Mutating a nanobody against a bacterial chemotaxis protein

A methionine on one helix of the target, a bacterial chemotaxis protein, lay against two phenylalanines and a leucine of the starting nanobody. None of the binders described here was made or tested, so their structures and the effects on binding are all predictions.

The target sequence was: MTDENRKIWERISSYAEEALKDIDPQKTQVSVQLDALRPVMNEIAAEKGMSLEDVFILYMDLASEAAVEAEAKFQAEMGEEGQGFSGRANSL

The starting binder sequence was: QLQLVESGGGLVQAGGSLRLSCTASGSARLMGWFRQGPGKEREFVAVIIINDGRTYYVDSVKGRFTISRDNAKNTLYLQMNSLKSEDTAVYYCAAARDIINLFDYWGKGTRVTVSS

A model of the two together, with the target as the first chain:
């Protein structure tokens, strides 16, 4: 993840944590959660010359990069190279 | 604990079609498809918001790919038409229970190879 994209990821994620801190996300529809993020996404859209939809798509793409980074860190901390173990933990 | 199992990958000629499936063992609020091509980072392909059916696609697949869900079977689909060699990748099903903790659940992937 580039430094610029990491700043965008952290900005949206931090905003979401604060905006949704008093909501039980398992009892709140995702559409309501997305509406709560509209202010930060509109700010980024205006700053970058992007549509709101494109900012959301960027956020989804950055979420996948964060997941790959987290998986790589988990594998390194477990002391095992690459295969099998993480797949077992996730697939079962 | 949410398990995702993809199927439907394979070898297909350019211009052809393929449908991927992903069966989930429990409830999710967002489900989507990501892919990782040879030597590339994993990238977003498509997502569906379960409660209202809204869908989003990366520009490179708009008009060619369709994400859908069978609520009764708890199964996510990706219909891929007009396939190109650039679509060659391992395709991953992913799920999230909310917008804050995006994509904590991943399948192991299904391989799609588009031959020219």
């Amino acid at each position: 993840m580039t430094d610029e994209n990491r700043k965008i990821w952290e900005r949206i994620s931090s905003y979401a944590e604060e905006a949704l801190k008093d909501i039980d996300p398992q009892k709140t529809q995702v559409s309501v959660q997305l509406d709560a993020l509209r202010p930060v996404m509109n700010e980024i859209a205006a700053e970058k010359g992007m549509s709101l939809e494109d900012v959301f798509i960027l956020y989804m793409d950055l979420a996948s990069e964060a997941a790959v980074e987290a998986e790589a860190k988990f594998q390194a901390e477990m002391g095992e190279e690459g295969q099998g173990f993480s797949g077992r933990a996730n697939s079962l | 604990q949410l398990q995702l199992v993809e199927s439907g990958g394979g070898l297909v000629q350019a211009g052809g079609s393929l449908r991927l499936s992903c069966t989930a063992s429990g409830s999710a609020r967002l489900m989507g498809w990501f892919r990782q091509g040879p030597g590339k980072e994993r990238e977003f392909v498509a997502v569906i918001i379960i409660n209202d059916g809204r869908t989003y696609y990366v520009d490179s697949v708009k008009g060619r790919f369709t994400i859908s869900r069978d609520n009764a079977k708890n199964t996510l689909y990706l219909q891929m038409n007009s396939l190109k060699s650039e679509d060659t990748a391992v395709y991953y099903c992913a799920a999230a229970r909310d917008i804050i903790n995006l994509f904590d659940y991943w399948g192991k992937g299904t391989r799609v190879t588009v031959s020219s």

Residues are numbered sequentially along each chain, without an antibody numbering scheme. The methionine was target M60, and its binder partners were F44, L102 and F103. Nearby, binder I49 and I99 rested on target L34, binder I100 reached target L20, and binder K62 formed a salt bridge with target E53. Each mutant was built on the best design so far, called the current lead, and compared with it.

There was reason to expect that N51D made binding stronger than in the starting design. The binder's asparagine had hydrogen-bonded to target Q29 and S31. The aspartate gave up the bond to Q29 but kept one to S31 and added bonds to the backbone of V30 and S31, while binder I49 and D52 also settled against S31. A carboxylate is a good acceptor for backbone NH groups exposed at the start of a helix, which may explain the gain. This mutant became the current lead.

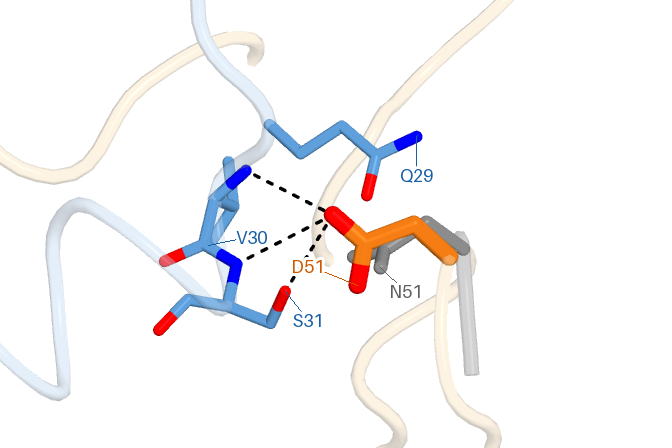
N51D is shown with target Q29, V30 and S31, with the old side chain in gray, the new one in orange and target residues in blue. The close-ups each come from a single predicted structure, whose polar contacts are dashed; the text goes by what most predictions agree on, which may be fewer bonds.

I100L was evaluated next, and the result was predicted to bind more tightly than the current lead. Isoleucine had touched only target L20, whereas leucine lay along A16, E17 and L20 of the same helix. Leucine branches farther from the backbone, and that shape probably covered the helix better, even though binder I99 lost its contact with target Y59. The mutation was carried forward.

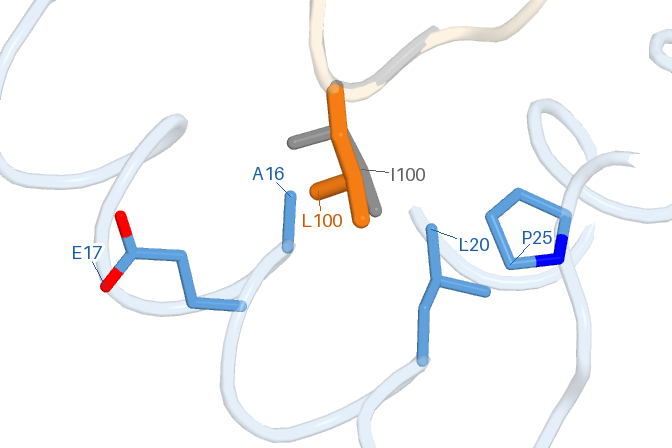
I100L is shown with target A16, E17, L20 and P25.

When I49M was introduced, the predicted verdict was impaired binding, and it was not kept. Isoleucine had rested on target V30, S31 and L34. Methionine retained L34 and reached F56 but left V30 and S31, and binder D51 and D52 also stopped packing against S31. New contacts from binder L30 to target V30 and from binder I99 to target Y59 apparently did not make up for the looser fit there.

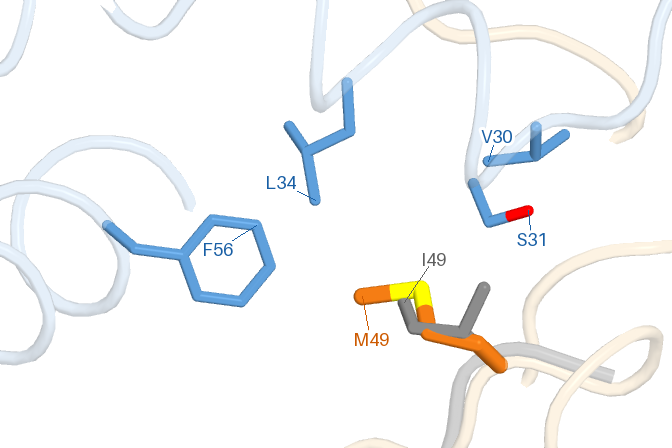
I49M is shown with target V30, S31, L34 and F56.

R54Y was expected to weaken binding. The binder's arginine had formed a salt bridge with target D35 and a hydrogen bond to the backbone of S31, while tyrosine found no lasting partner. Binder I49 and D51 lost contacts with S31 too, despite some gains around target V30. A long, positively charged side chain seemed to suit this acidic spot, and R54 stayed.

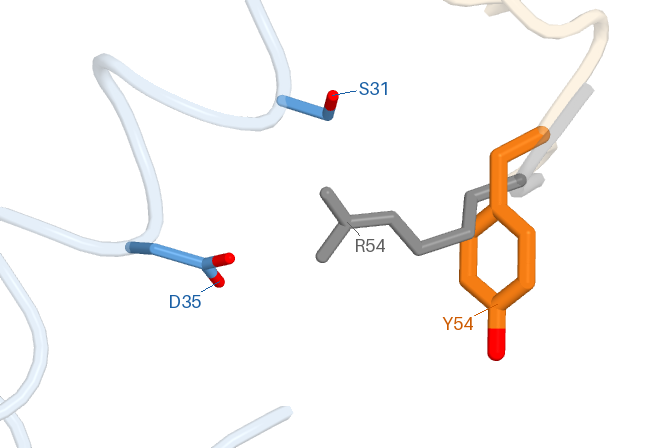
R54Y is shown with target S31 and D35.

The double mutant R29K/Y56R was modelled as a far looser binder than the current lead and was set aside. Binder K29 preserved the arginine's hydrogen bonds to the backbone of target P25, Q26 and T28, losing only the packing against Q26. Binder R56 touched target E53 and F56, as the tyrosine had. Such similar contacts did not explain so large a drop. Arginine may have been a poorer partner for the target's phenylalanine, but the two mutations came together and neither could be blamed alone.

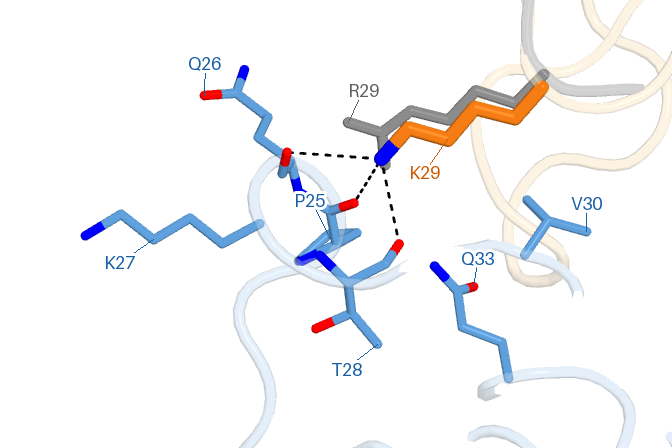
R29K is shown with target P25, Q26, K27, T28, V30 and Q33.

With Y56F, the computed verdict was essentially no change in binding. Phenylalanine lay against target E53 and F56 just as tyrosine had, suggesting that the ring supplied the contact and the hydroxyl added little. The current lead kept its tyrosine.

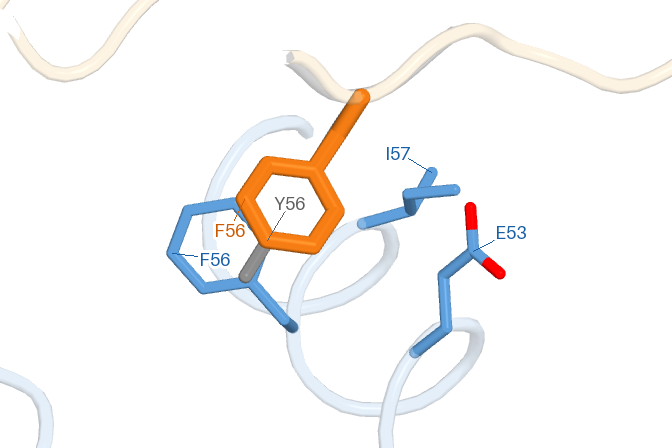
Y56F is shown with target E53, F56 and I57.

There was reason to expect stronger binding from I99V. Valine kept the isoleucine's packing against target Q33 and L34, along with the hydrogen bond from its own backbone to Q33, and it added a contact with target L20. Removing a carbon may have let the binder loop sit more comfortably between the helices, since a smaller side chain can gain a neighbor when its surroundings shift. V99 joined D51 and L100 in the current lead.

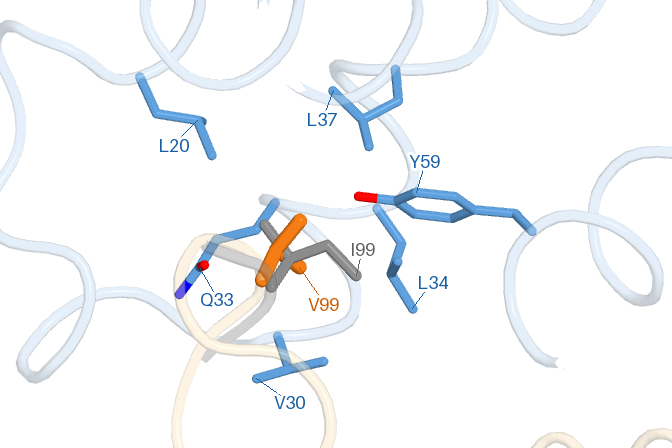
I99V is shown with target L20, V30, Q33, L34, L37 and Y59.

The next mutant carried L100E and was predicted to bind more loosely than the current lead. Glutamate only grazed target A16, E17 and L20, where leucine had packed. Contacts from binder V47 to target F56 and from binder W106 to target A67 also disappeared. A negative charge was probably ill suited to a largely nonpolar patch that already held a glutamate, and the leucine was retained.

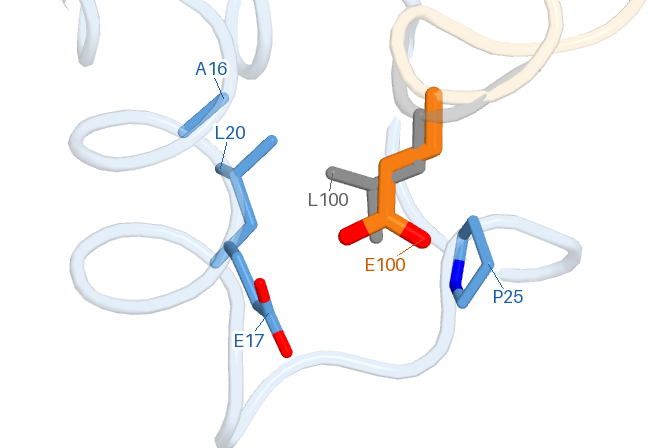
L100E is shown with target A16, E17, L20 and P25.

When D98L was introduced, the predicted verdict was weaker binding, so the aspartate stayed. Leucine kept the aspartate's contact with target P25 and added Q26, while binder V47 lost touch with target F56. These changes gave no clear explanation, although a polar side chain may have suited this part of the binder loop better. An added contact was not in itself evidence of a better design.

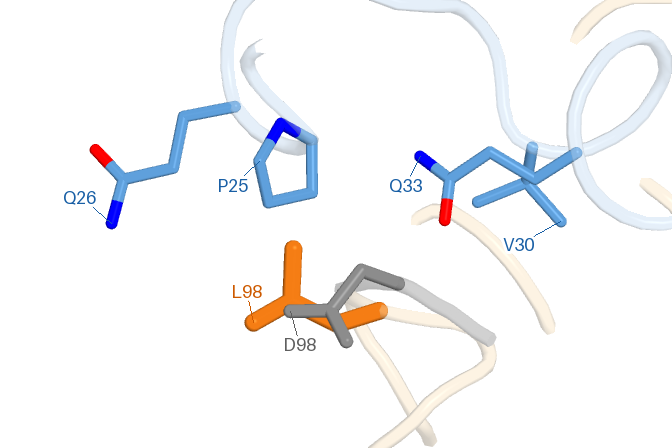
D98L is shown with target P25, Q26, V30 and Q33.

I49H was expected to make binding far weaker and was discarded. In the current lead, the isoleucine sat against target S31 and L34. The histidine mutant could not be placed reliably on the target, so its contacts were unknown. A plausible inference was that a flat, polar ring fitted poorly where a compact aliphatic group had been.

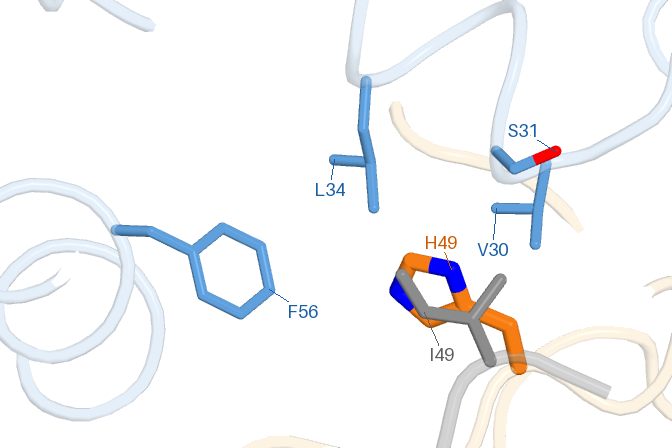
I49H is shown with target V30, S31, L34 and F56.

I49M was evaluated again, now alongside V99, and the result was modelled as a far looser binder than the current lead. Methionine touched only target L34, and packing against target S31 was lost at binder positions 49, 51 and 52. The same losses had now appeared in two backgrounds, suggesting that the branched isoleucine helped seat this whole stretch of the binder. I49 remained.

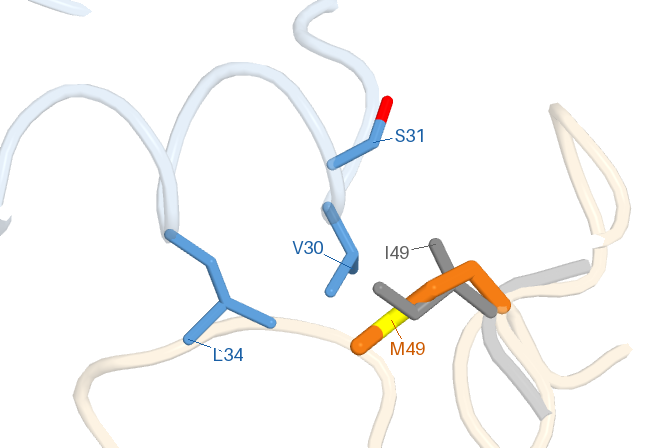
I49M is shown with target V30, S31 and L34.

For V47F, the computed verdict was impaired binding. The binder's valine had touched target F56, while phenylalanine lay on target M60 instead, and binder L102 also gained contact with M60. The larger ring may have traded a useful contact for a place on a methionine that already had partners. The valine was kept.

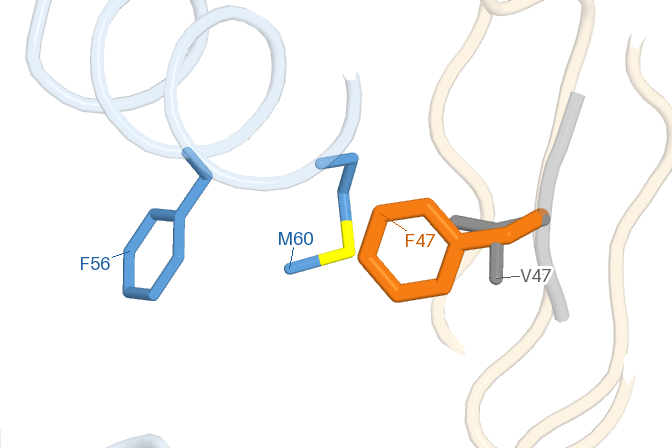
V47F is shown with target F56 and M60.

There was reason to expect that N101R left binding about as strong as before. The binder's asparagine had only brushed target R88, and the arginine made no persistent contact. This position seemed to contribute little to the interface, despite lying between two leucines that did touch the target. The current lead was unchanged.

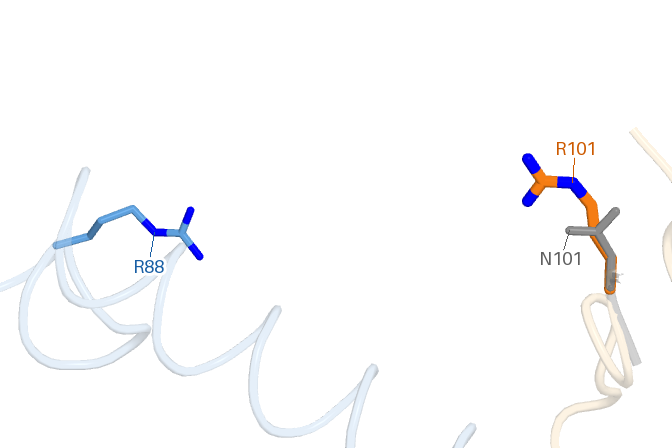
N101R is shown with target R88.

The pair R29G/F103W gave a mutant predicted to bind more tightly than the current lead. Glycine surrendered the arginine's hydrogen bonds to the backbone of target P25, Q26 and T28 and scarcely reached V30. Tryptophan kept the phenylalanine's packing against target M60 and A63, extended it to S64, and hydrogen-bonded to the backbone of M60, which an indole NH can do and a phenyl ring cannot.

Elsewhere, binder L30 gained contact with target M60, and binder E41 no longer sat near the like charge of target E65, although binder V47 and W106 lost target F56 and A67, respectively. The larger ring, a more flexible loop around the glycine, or both could have been responsible, since neither mutation was tried alone. Both were carried forward.

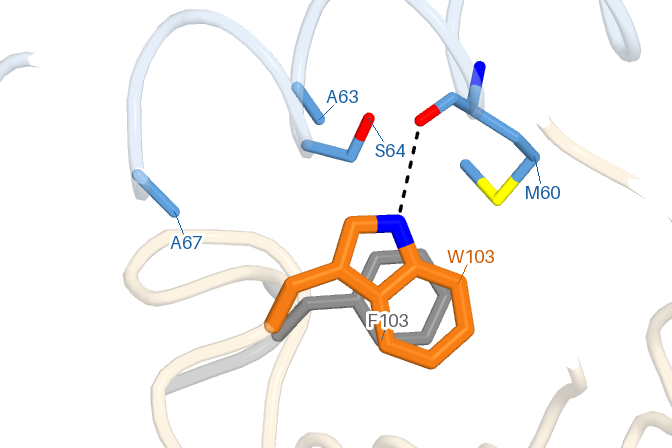
F103W is shown with target M60, A63, S64 and A67.

When Y105K was introduced, the predicted verdict was no appreciable change in binding. Neither tyrosine nor lysine held a steady contact with the target, and the loss of binder L30's contact with target M60 had no evident cost. The mutation was not adopted.

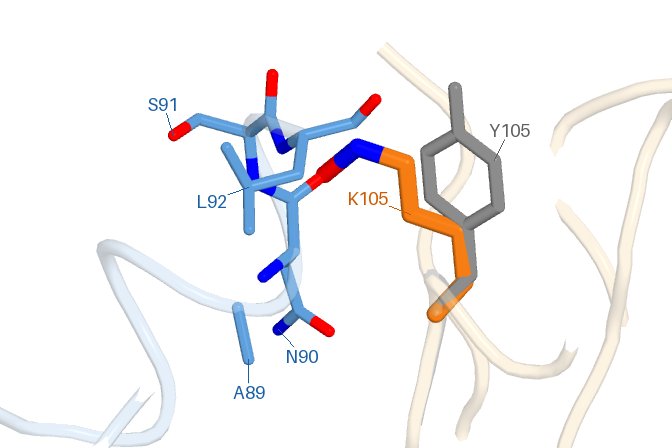
Y105K is shown with target A89, N90, S91 and L92.

Y105R was expected to make binding neither stronger nor weaker. Unlike tyrosine, arginine reached target L92, while binder L30 again came away from target M60. L92 ended the target chain, and a contact with a possibly mobile tail may have been worth little. The current lead kept Y105.

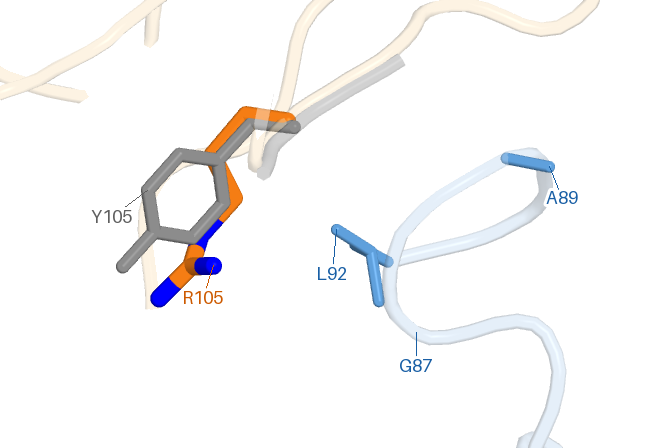
Y105R is shown with target G87, A89 and L92.

V99D gave a mutant modelled to bind about as tightly as the current lead, and it was not adopted. Aspartate touched target P25 in place of the valine's contacts with L20, Q33 and L34. Its binder neighbors took over at Q33, with D98 supplying the backbone hydrogen bond and L100 the packing, though D98 left target P25 and binder L30 left target V30 and M60. The loop appeared to have rearranged, which may be why it tolerated such different chemistry.

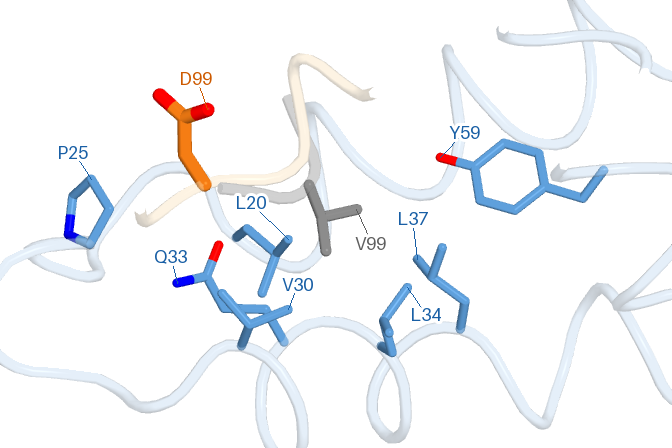
V99D is shown with target L20, P25, V30, Q33, L34, L37 and Y59.

The best design overall was R29G/N51D/I99V/I100L/F103W. It was predicted to bind far better than the starting nanobody, and its interface was modelled with confidence.

Its sequence was: QLQLVESGGGLVQAGGSLRLSCTASGSAGLMGWFRQGPGKEREFVAVIIIDDGRTYYVDSVKGRFTISRDNAKNTLYLQMNSLKSEDTAVYYCAAARDVLNLWDYWGKGTRVTVSS

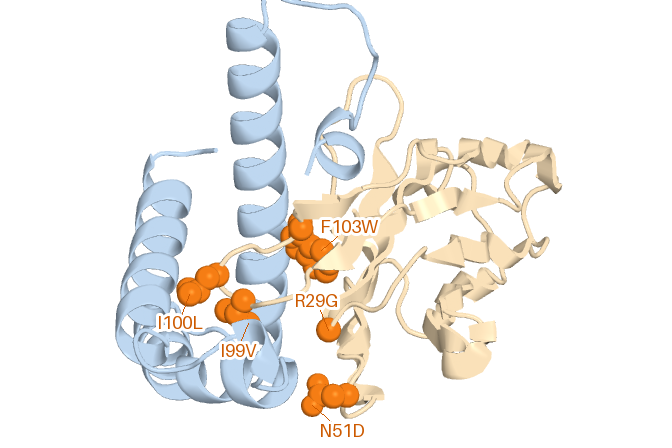
The whole final complex is shown with the target in pale blue, the binder in pale orange and the side chains that differ from the start as orange spheres.

Taken together, the predictions favored a binder that covered the target's helices with nonpolar side chains and placed polar groups at specific partners. Binder F44, L102 and W103 surrounded target M60, though the support for tryptophan came only in combination with G29. Leucine at binder position 100 best suited target A16, E17 and L20. Valine was preferred to isoleucine at 99, where aspartate did about as well as valine, and either tyrosine or phenylalanine served at 56. Around target S31, L34 and D35, the favored binder residues were a branched isoleucine at 49, a hydrogen-bond-accepting aspartate at 51 and a salt-bridging arginine at 54.

The predictions argued against methionine or histidine at binder position 49, tyrosine at 54, glutamate at 100, leucine at 98, phenylalanine at 47 and the pair R29K/Y56R, while the mutations at 101 and 105 made little difference. Above all, they favored preserving the close fit around target S31, even when giving it up brought new contacts elsewhere.